# Editing a nanobody against a glutamine amidotransferase domain

The target is a glutamine amidotransferase domain-containing protein from Bacteroidota, possibly shown here as just one domain: MWLLIDNYDSFSHILLDYLQQINANTVCIQNDALSLTEIINMAPKRIILSPGPKTPEQAGITMEVIRHFHDKVPILGVCLGHQAIARFLGAKVLRSPYPVHGKTSIIKHTGSGIFKGMEQNFKVMRYHSLRVEDYEETGMVPWAMASDDQSLMAFGHQHYPLTGIQFHPESILTENGLALLKAWNTYFKNE

The starting binder is a nanobody (VHH) of 125 residues: QVQLVESGGGLVQTGGSLRLSCAASGRTLDLYDMGWFRQAPGKEREFVSSISRSGRYTFYANSVKGRFTISRDNAKNTVYLQMNSLKAEDTAVYYCAAREEPRGDVKKPEAYDYWGQGTQVTVSS

Residues are numbered sequentially along each chain, not by an antibody scheme. The site on the target combines helices and loops. The helices contribute Arg67, His70, Asp71, Lys72, Arg87, Phe88 and Leu89. The loops contribute Val73, Gly90, Glu137 to Gly139, Gln158, His159, Tyr160, Pro161 and Glu191.

Every structure here is computed, and every binding outcome is judged from those models rather than measured. Each trial edits the binder's CDR loops and is compared with the working design, the best one up to that point.

## Trial 1: R99K

The R99K mutant is predicted to bind the target better than the starting design. The starting model does not settle on the target, so Arg99, in CDR3, has no contacts we can trust. Lysine keeps the positive charge on a slimmer tip and only grazes the target's Tyr160. So faint a contact does not explain the gain. R99K enters the working design.

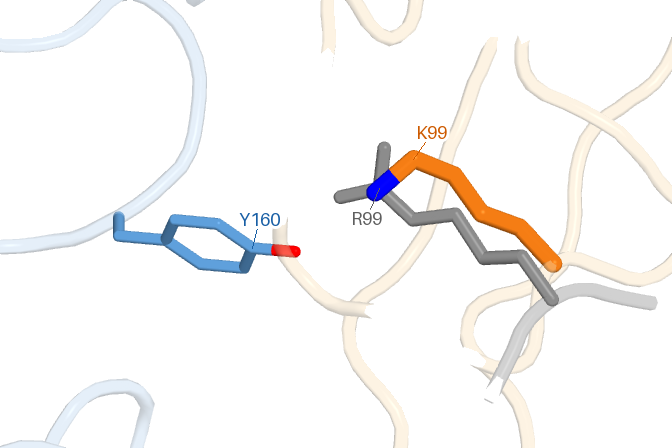
R99K beside the target's Tyr160, with the old side chain gray, the new one orange and target residues blue. Dashes in these pictures mark polar contacts in a single prediction; a bond that most other predictions lack is treated as absent in the text.

## Trial 2: D105S

For D105S, the computed call is worse. Asp105, in CDR3, hydrogen-bonds to the target's Gln158 and pairs backbone to backbone with the target's Glu137, although this brings like charges close. Serine removes that repulsion, yet the model no longer places the binder reliably. In this setting, the aspartate's bonds may be worth more than its charge costs. Asp105 stays.

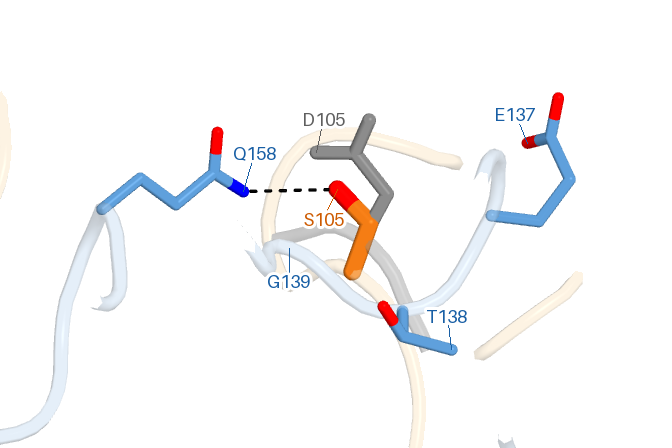
D105S with the target's Glu137, Thr138, Gly139 and Gln158.

## Trial 3: D105E

With D105E in the binder, predicted binding worsens sharply. Glutamate keeps the negative charge but carries it one carbon farther out, and again no dependable pose emerges. The longer side chain may spoil the bond to the target's Gln158 while still repelling Glu137. Charge alone is evidently not what Asp105 supplies, and the edit is dropped.

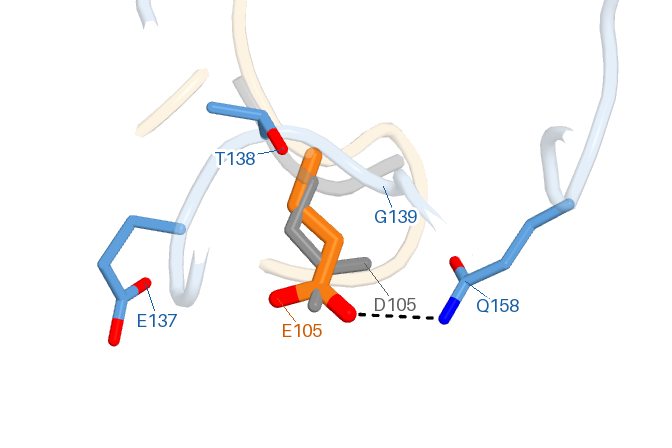
D105E with the target's Glu137, Thr138, Gly139 and Gln158.

## Trial 4: V106I

The V106I variant's affinity is estimated to be close to that of the working design. Val106, in CDR3, rests against the target's Gln158 and His159, and its backbone hydrogen-bonds to Gln158. Isoleucine, also branched and nonpolar, keeps the packing but loses the bond. Its extra carbon brings no net benefit, so valine remains.

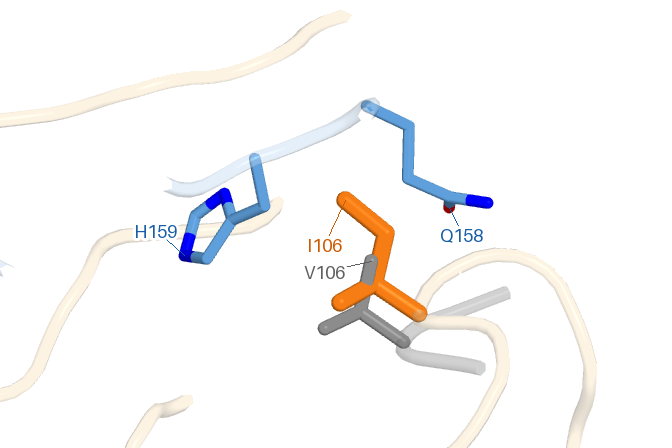
V106I with the target's Gln158 and His159.

## Trial 5: R56L

The R56L mutant shows enhanced binding in the prediction. Arg56, in CDR2, lies against the target's Lys72 and hydrogen-bonds to its backbone. Leucine gives up the bond but keeps the packing, and the binder's Ser54 gains contact with the target's Asp71.

Lysine has a hydrocarbon stalk beneath its charged tip. Leucine can cover that stalk without bringing another positive charge near, which is a plausible source of the gain. R56L is carried forward.

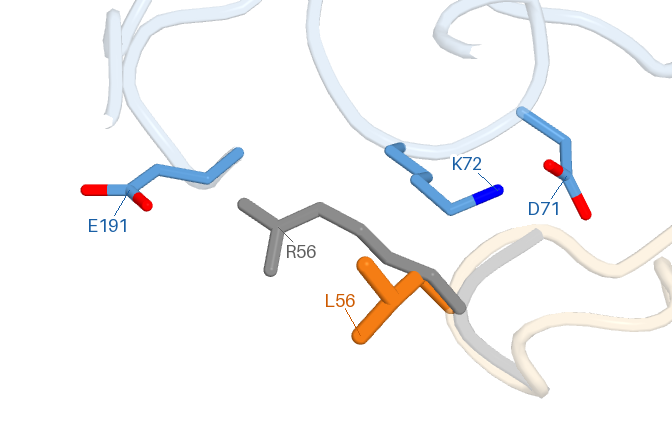
R56L with the target's Asp71, Lys72 and Glu191.

## Trial 6: Y57R, F59W and D105S

For Y57R, F59W and D105S together, the computed call is better. In CDR2, Tyr57 packs against the target's Asp71, Lys72 and Pro161. Arginine keeps the packing on Asp71 and Pro161, hydrogen-bonds to the Asp71 backbone and forms a salt bridge with the target's Glu191. Nearby, Phe59 lies on the target's Gln158, whereas the larger tryptophan lies on His159. In CDR3, the hydrogen bond from position 105 likewise moves from Gln158 to His159.

The surroundings shift too. The binder's Ser54 gains packing on Lys72, its Lys107 meets His159, and its Arg53 approaches the like-charged Arg67. Its Ser50 and Ser52 lose their bonds to His159, and its Asp33 stops packing on Tyr160.

All three edits are kept, and this trial cannot divide the credit among them. Notice that D105S, unfavorable alone in trial 2, is at least tolerated in this company.

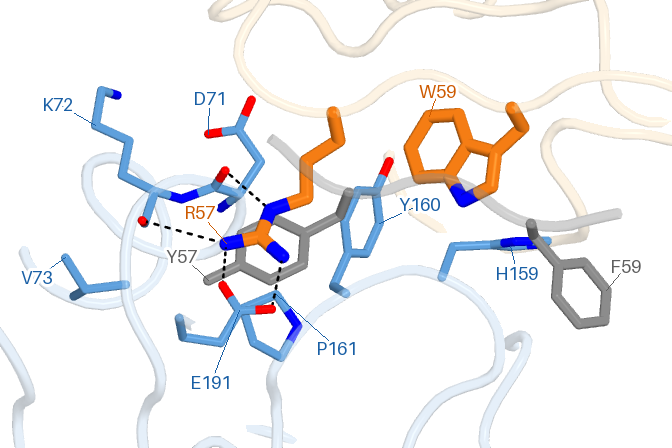
Y57R and F59W with the target's Asp71, Lys72, His159, Pro161 and Glu191.

## Trial 7: V106I

With V106I in the updated binder, predicted binding holds steady. Val106 now packs on the target's His159 and bonds to it through the backbone, and isoleucine does the same. A backbone bond needs no particular side chain, and either branched residue seems to provide enough packing. Valine stays.

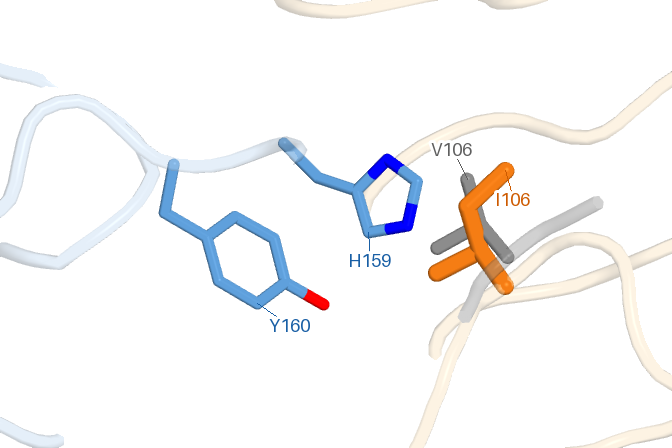
V106I with the target's His159 and Tyr160.

## Trial 8: S52K, L56S and P102Y

The affinity of the S52K, L56S and P102Y variant is estimated to be far below that of the working design. Before the edits, Ser52 in CDR2 touches and hydrogen-bonds to the target's Asp71, Leu56 covers Lys72, and Pro102 in CDR3 sits against the target's Phe88. Afterward, the binder has no trustworthy placement.

Lysine may be too long for the serine's place, serine offers little nonpolar surface, and tyrosine replaces a compact, rigid ring with a bulky side chain. Any of these could be responsible, and none is kept.

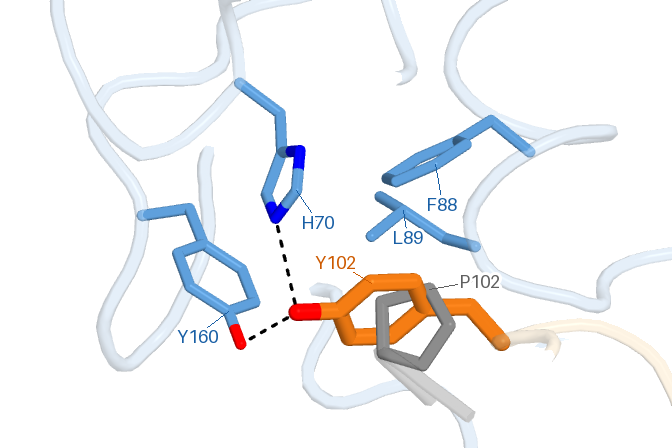
P102Y with the target's His70, Phe88, Leu89 and Tyr160.

## Trial 9: D33S, L56Y and P102G

The mutant carrying D33S, L56Y and P102G has greatly diminished predicted binding. Asp33, in CDR1, hydrogen-bonds to the target's Tyr160, which the shorter serine hardly reaches. Tyr56 still packs on the target's Lys72 and adds Asp71. Gly102 trades proline's packing on the target's Phe88 for glancing contacts with it and its neighbors.

Elsewhere, the binder's Ser54 loses its backbone bond to Asp71 and its packing on Lys72, and its Arg53 parts from Arg67. Its Glu101 packs on and bonds to the target's His70 but comes near the like-charged Asp71. Lost anchoring and a floppier CDR3 are plausible causes, though the edits cannot be separated. All are discarded.

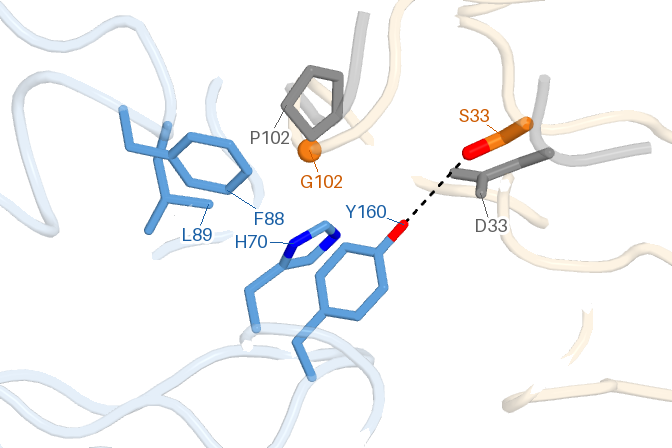
P102G and D33S with the target's His70, Phe88, Leu89 and Tyr160.

## Trial 10: L56D

For L56D, the computed call is worse. An acid beside the target's Lys72 might look attractive, but where leucine packs on that lysine, aspartate only brushes it and Asp71. No salt bridge appears, and the negative Asp71 may repel the new side chain. Together with trial 5, this suggests that nonpolar contact serves position 56 better than either charge. Leu56 stays.

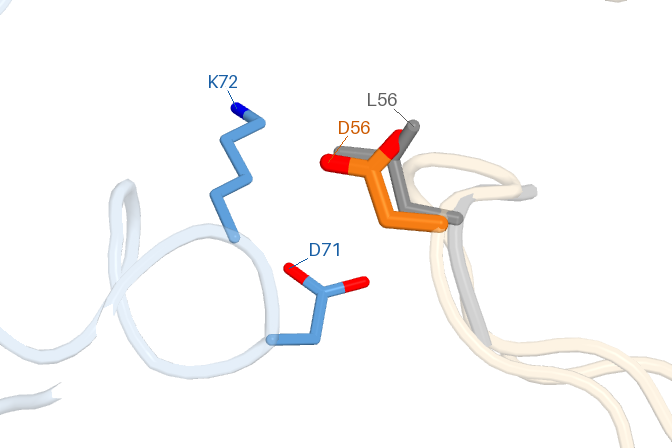
L56D with the target's Asp71 and Lys72.

## Trial 11: S52G

With S52G in the binder, predicted binding worsens. Glycine has no hydroxyl to offer the target's Asp71, so the serine's hydrogen bond disappears and little contact remains. The binder's Arg57 also stops packing on Asp71. The small serine side chain thus seems to help seat its neighbors as well, and it is retained.

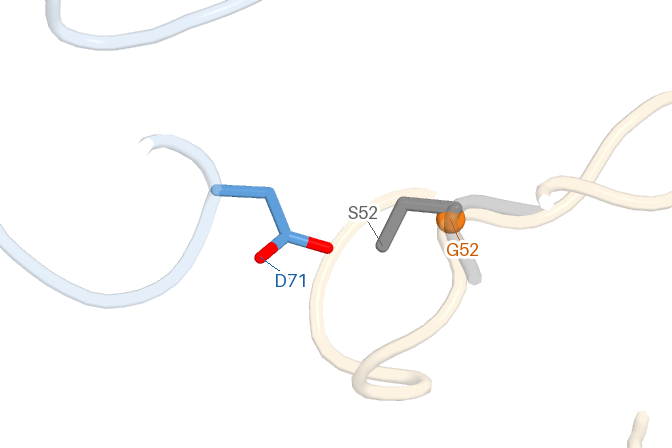
S52G with the target's Asp71.

## Trial 12: S52P

The S52P variant's affinity is estimated to be lower than that of the working design. Proline preserves the packing on the target's Asp71 but cannot donate a hydrogen bond. The binder's Ser105 gains a bond to the target's Gln158, which does not make up the difference. Glycine and proline both lack the hydroxyl, pointing to it as the useful feature, although both also alter backbone flexibility. Ser52 stays.

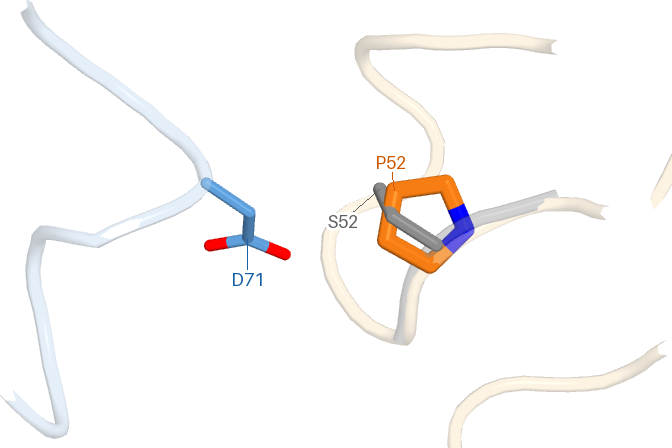
S52P with the target's Asp71.

## Trial 13: K99R

The K99R mutant is predicted to bind much more strongly. Lys99 has no lasting contact with the target, whereas arginine, with its longer reach and broad guanidinium group, hydrogen-bonds to the target's Tyr160. The binder's Pro102 also gains packing on Tyr160 and its Arg53 on His70, while its Lys107 leaves His159.

This edit reverses trial 1. A reasonable inference is that arginine pays off only once the other edits hold the binder where it can reach Tyr160. K99R joins the working design.

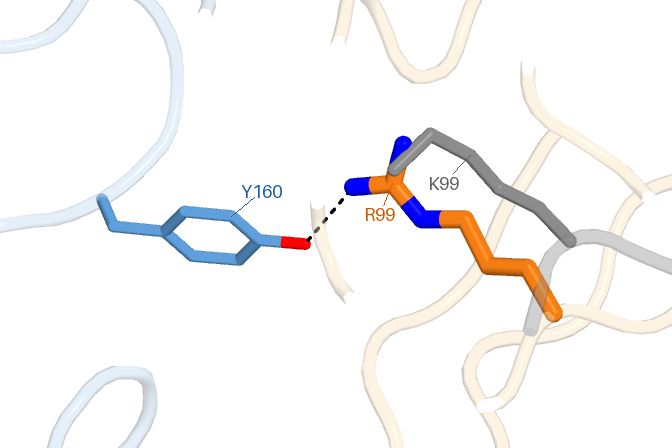
K99R with the target's Tyr160.

## Trial 14: R57Q

For R57Q, the computed call is far worse. Glutamine still packs on the target's Asp71 and bonds to its backbone. Being shorter and neutral, however, it loses the salt bridge to Glu191 and the packing on Pro161. This single edit isolates position 57 and suggests that arginine's reach and charge matter greatly there. Arg57 stays.

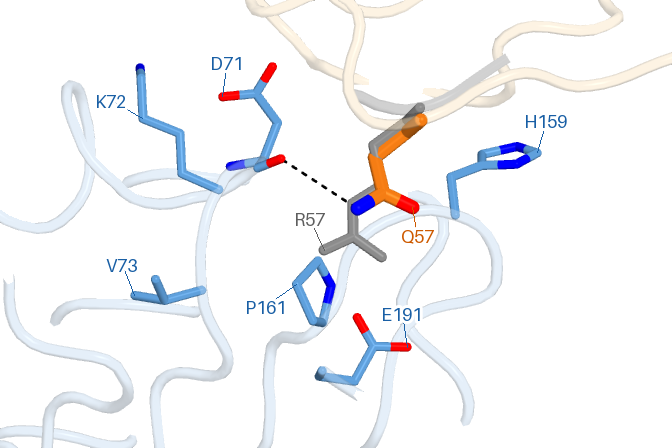
R57Q with the target's Asp71, Pro161 and Glu191.

## Trial 15: S54L

With S54L in the binder, predicted binding worsens sharply. Ser54, in CDR2, hydrogen-bonds to the target's Asp71 through both side chain and backbone, and it touches Lys72. With leucine, the model finds no convincing arrangement. Leucine removes the hydroxyl and probably crowds a tight turn, so the residue that suits position 56 does not transfer to 54. The edit is dropped.

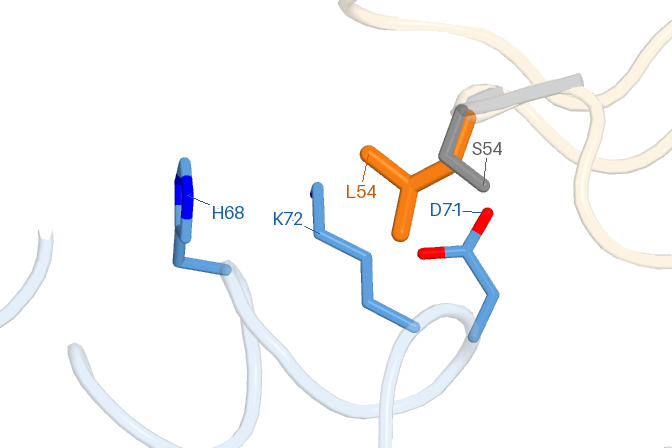
S54L laid onto the earlier design's pose, with the target's His68, Asp71 and Lys72.

## Trial 16: S52F, R53Y and P102K

The affinity of the S52F, R53Y and P102K variant is estimated to be far below that of the working design. Ser52 bonds to the target's Asp71. Arg53, also in CDR2, packs on His70 and bonds to Asp71 through its backbone, despite lying near the positive Arg67. Pro102 nestles against the target's His70, Phe88 and Tyr160.

The variant has no reliable pose. Tyrosine would relieve the repulsion with Arg67, but the added aromatic bulk may crowd CDR2, and lysine is a poor substitute for proline among rings. No single edit can be blamed, and none is kept.

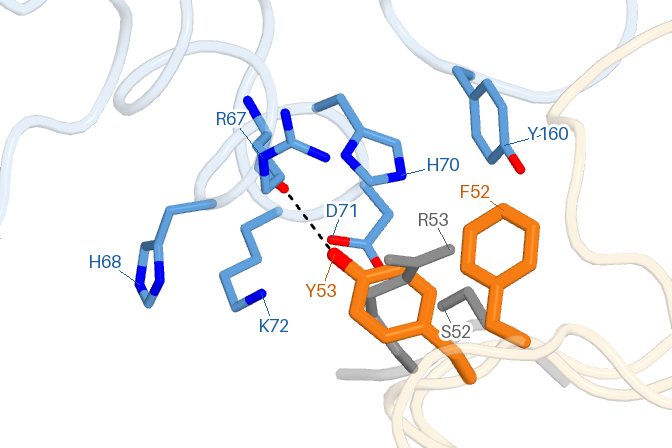
R53Y and S52F with the target's Arg67, His70, Asp71, Lys72 and Tyr160.

## The resulting design

The best design overall comes from trial 13 and carries R56L, Y57R, F59W and D105S, with position 99 back to arginine. Its interface is modelled with confidence, and it is predicted to bind far better than the start.

Its sequence is: QVQLVESGGGLVQTGGSLRLSCAASGRTLDLYDMGWFRQAPGKEREFVSSISRSGLRTWYANSVKGRFTISRDNAKNTVYLQMNSLKAEDTAVYYCAAREEPRGSVKKPEAYDYWGQGTQVTVSS

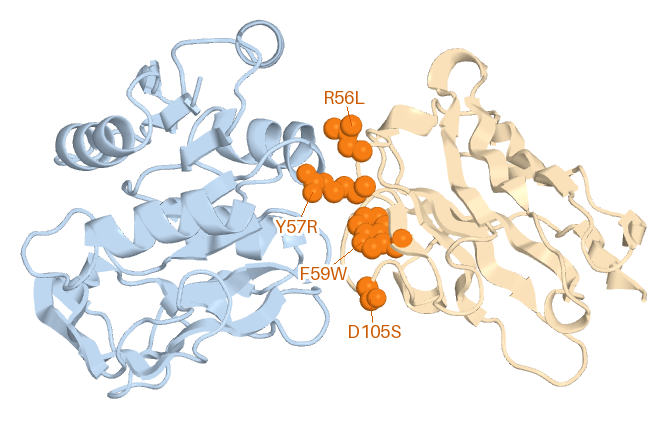
The whole final complex, with the target pale blue, the binder pale orange and side chains that differ from the start as orange spheres.

## What this target wants from a binder

Around the target's Asp71 and Lys72, the predictions favor small hydrogen-bond donors at binder positions 52 and 54, both serine here, and a nonpolar leucine at 56. They strongly favor a long, positive arginine at 57, which packs on Pro161 and pairs with Glu191.

The target's His159 and Tyr160 form the other center of the interface. With the other edits in place, the predictions strongly favor arginine at binder position 99, bonding to Tyr160 alongside Asp33. His159 is met by Trp59, Ser105 and a branched nonpolar residue at 106, where valine and isoleucine fare alike. The binder's Pro102 fits among the rings of His70, Phe88 and Tyr160. The support for Asp33, Trp59, Pro102 and Ser105 comes only from combined edits and modelled contacts. Further contacts, never edited directly, run from the binder's Glu101 to Arg67, from Arg103 to Leu89 and Gly90, and from Gly104 to the Glu137 backbone.

The predictions disfavor removing the hydroxyl at 52, adding bulk at 54, placing a charge at 56 and shortening 57 to a neutral side chain. Glutamate at 105 also fares poorly in the one setting tried. At 99 and 105, the preference appears to depend on the surrounding residues, so an edit judged in one design deserves another look once the interface has changed.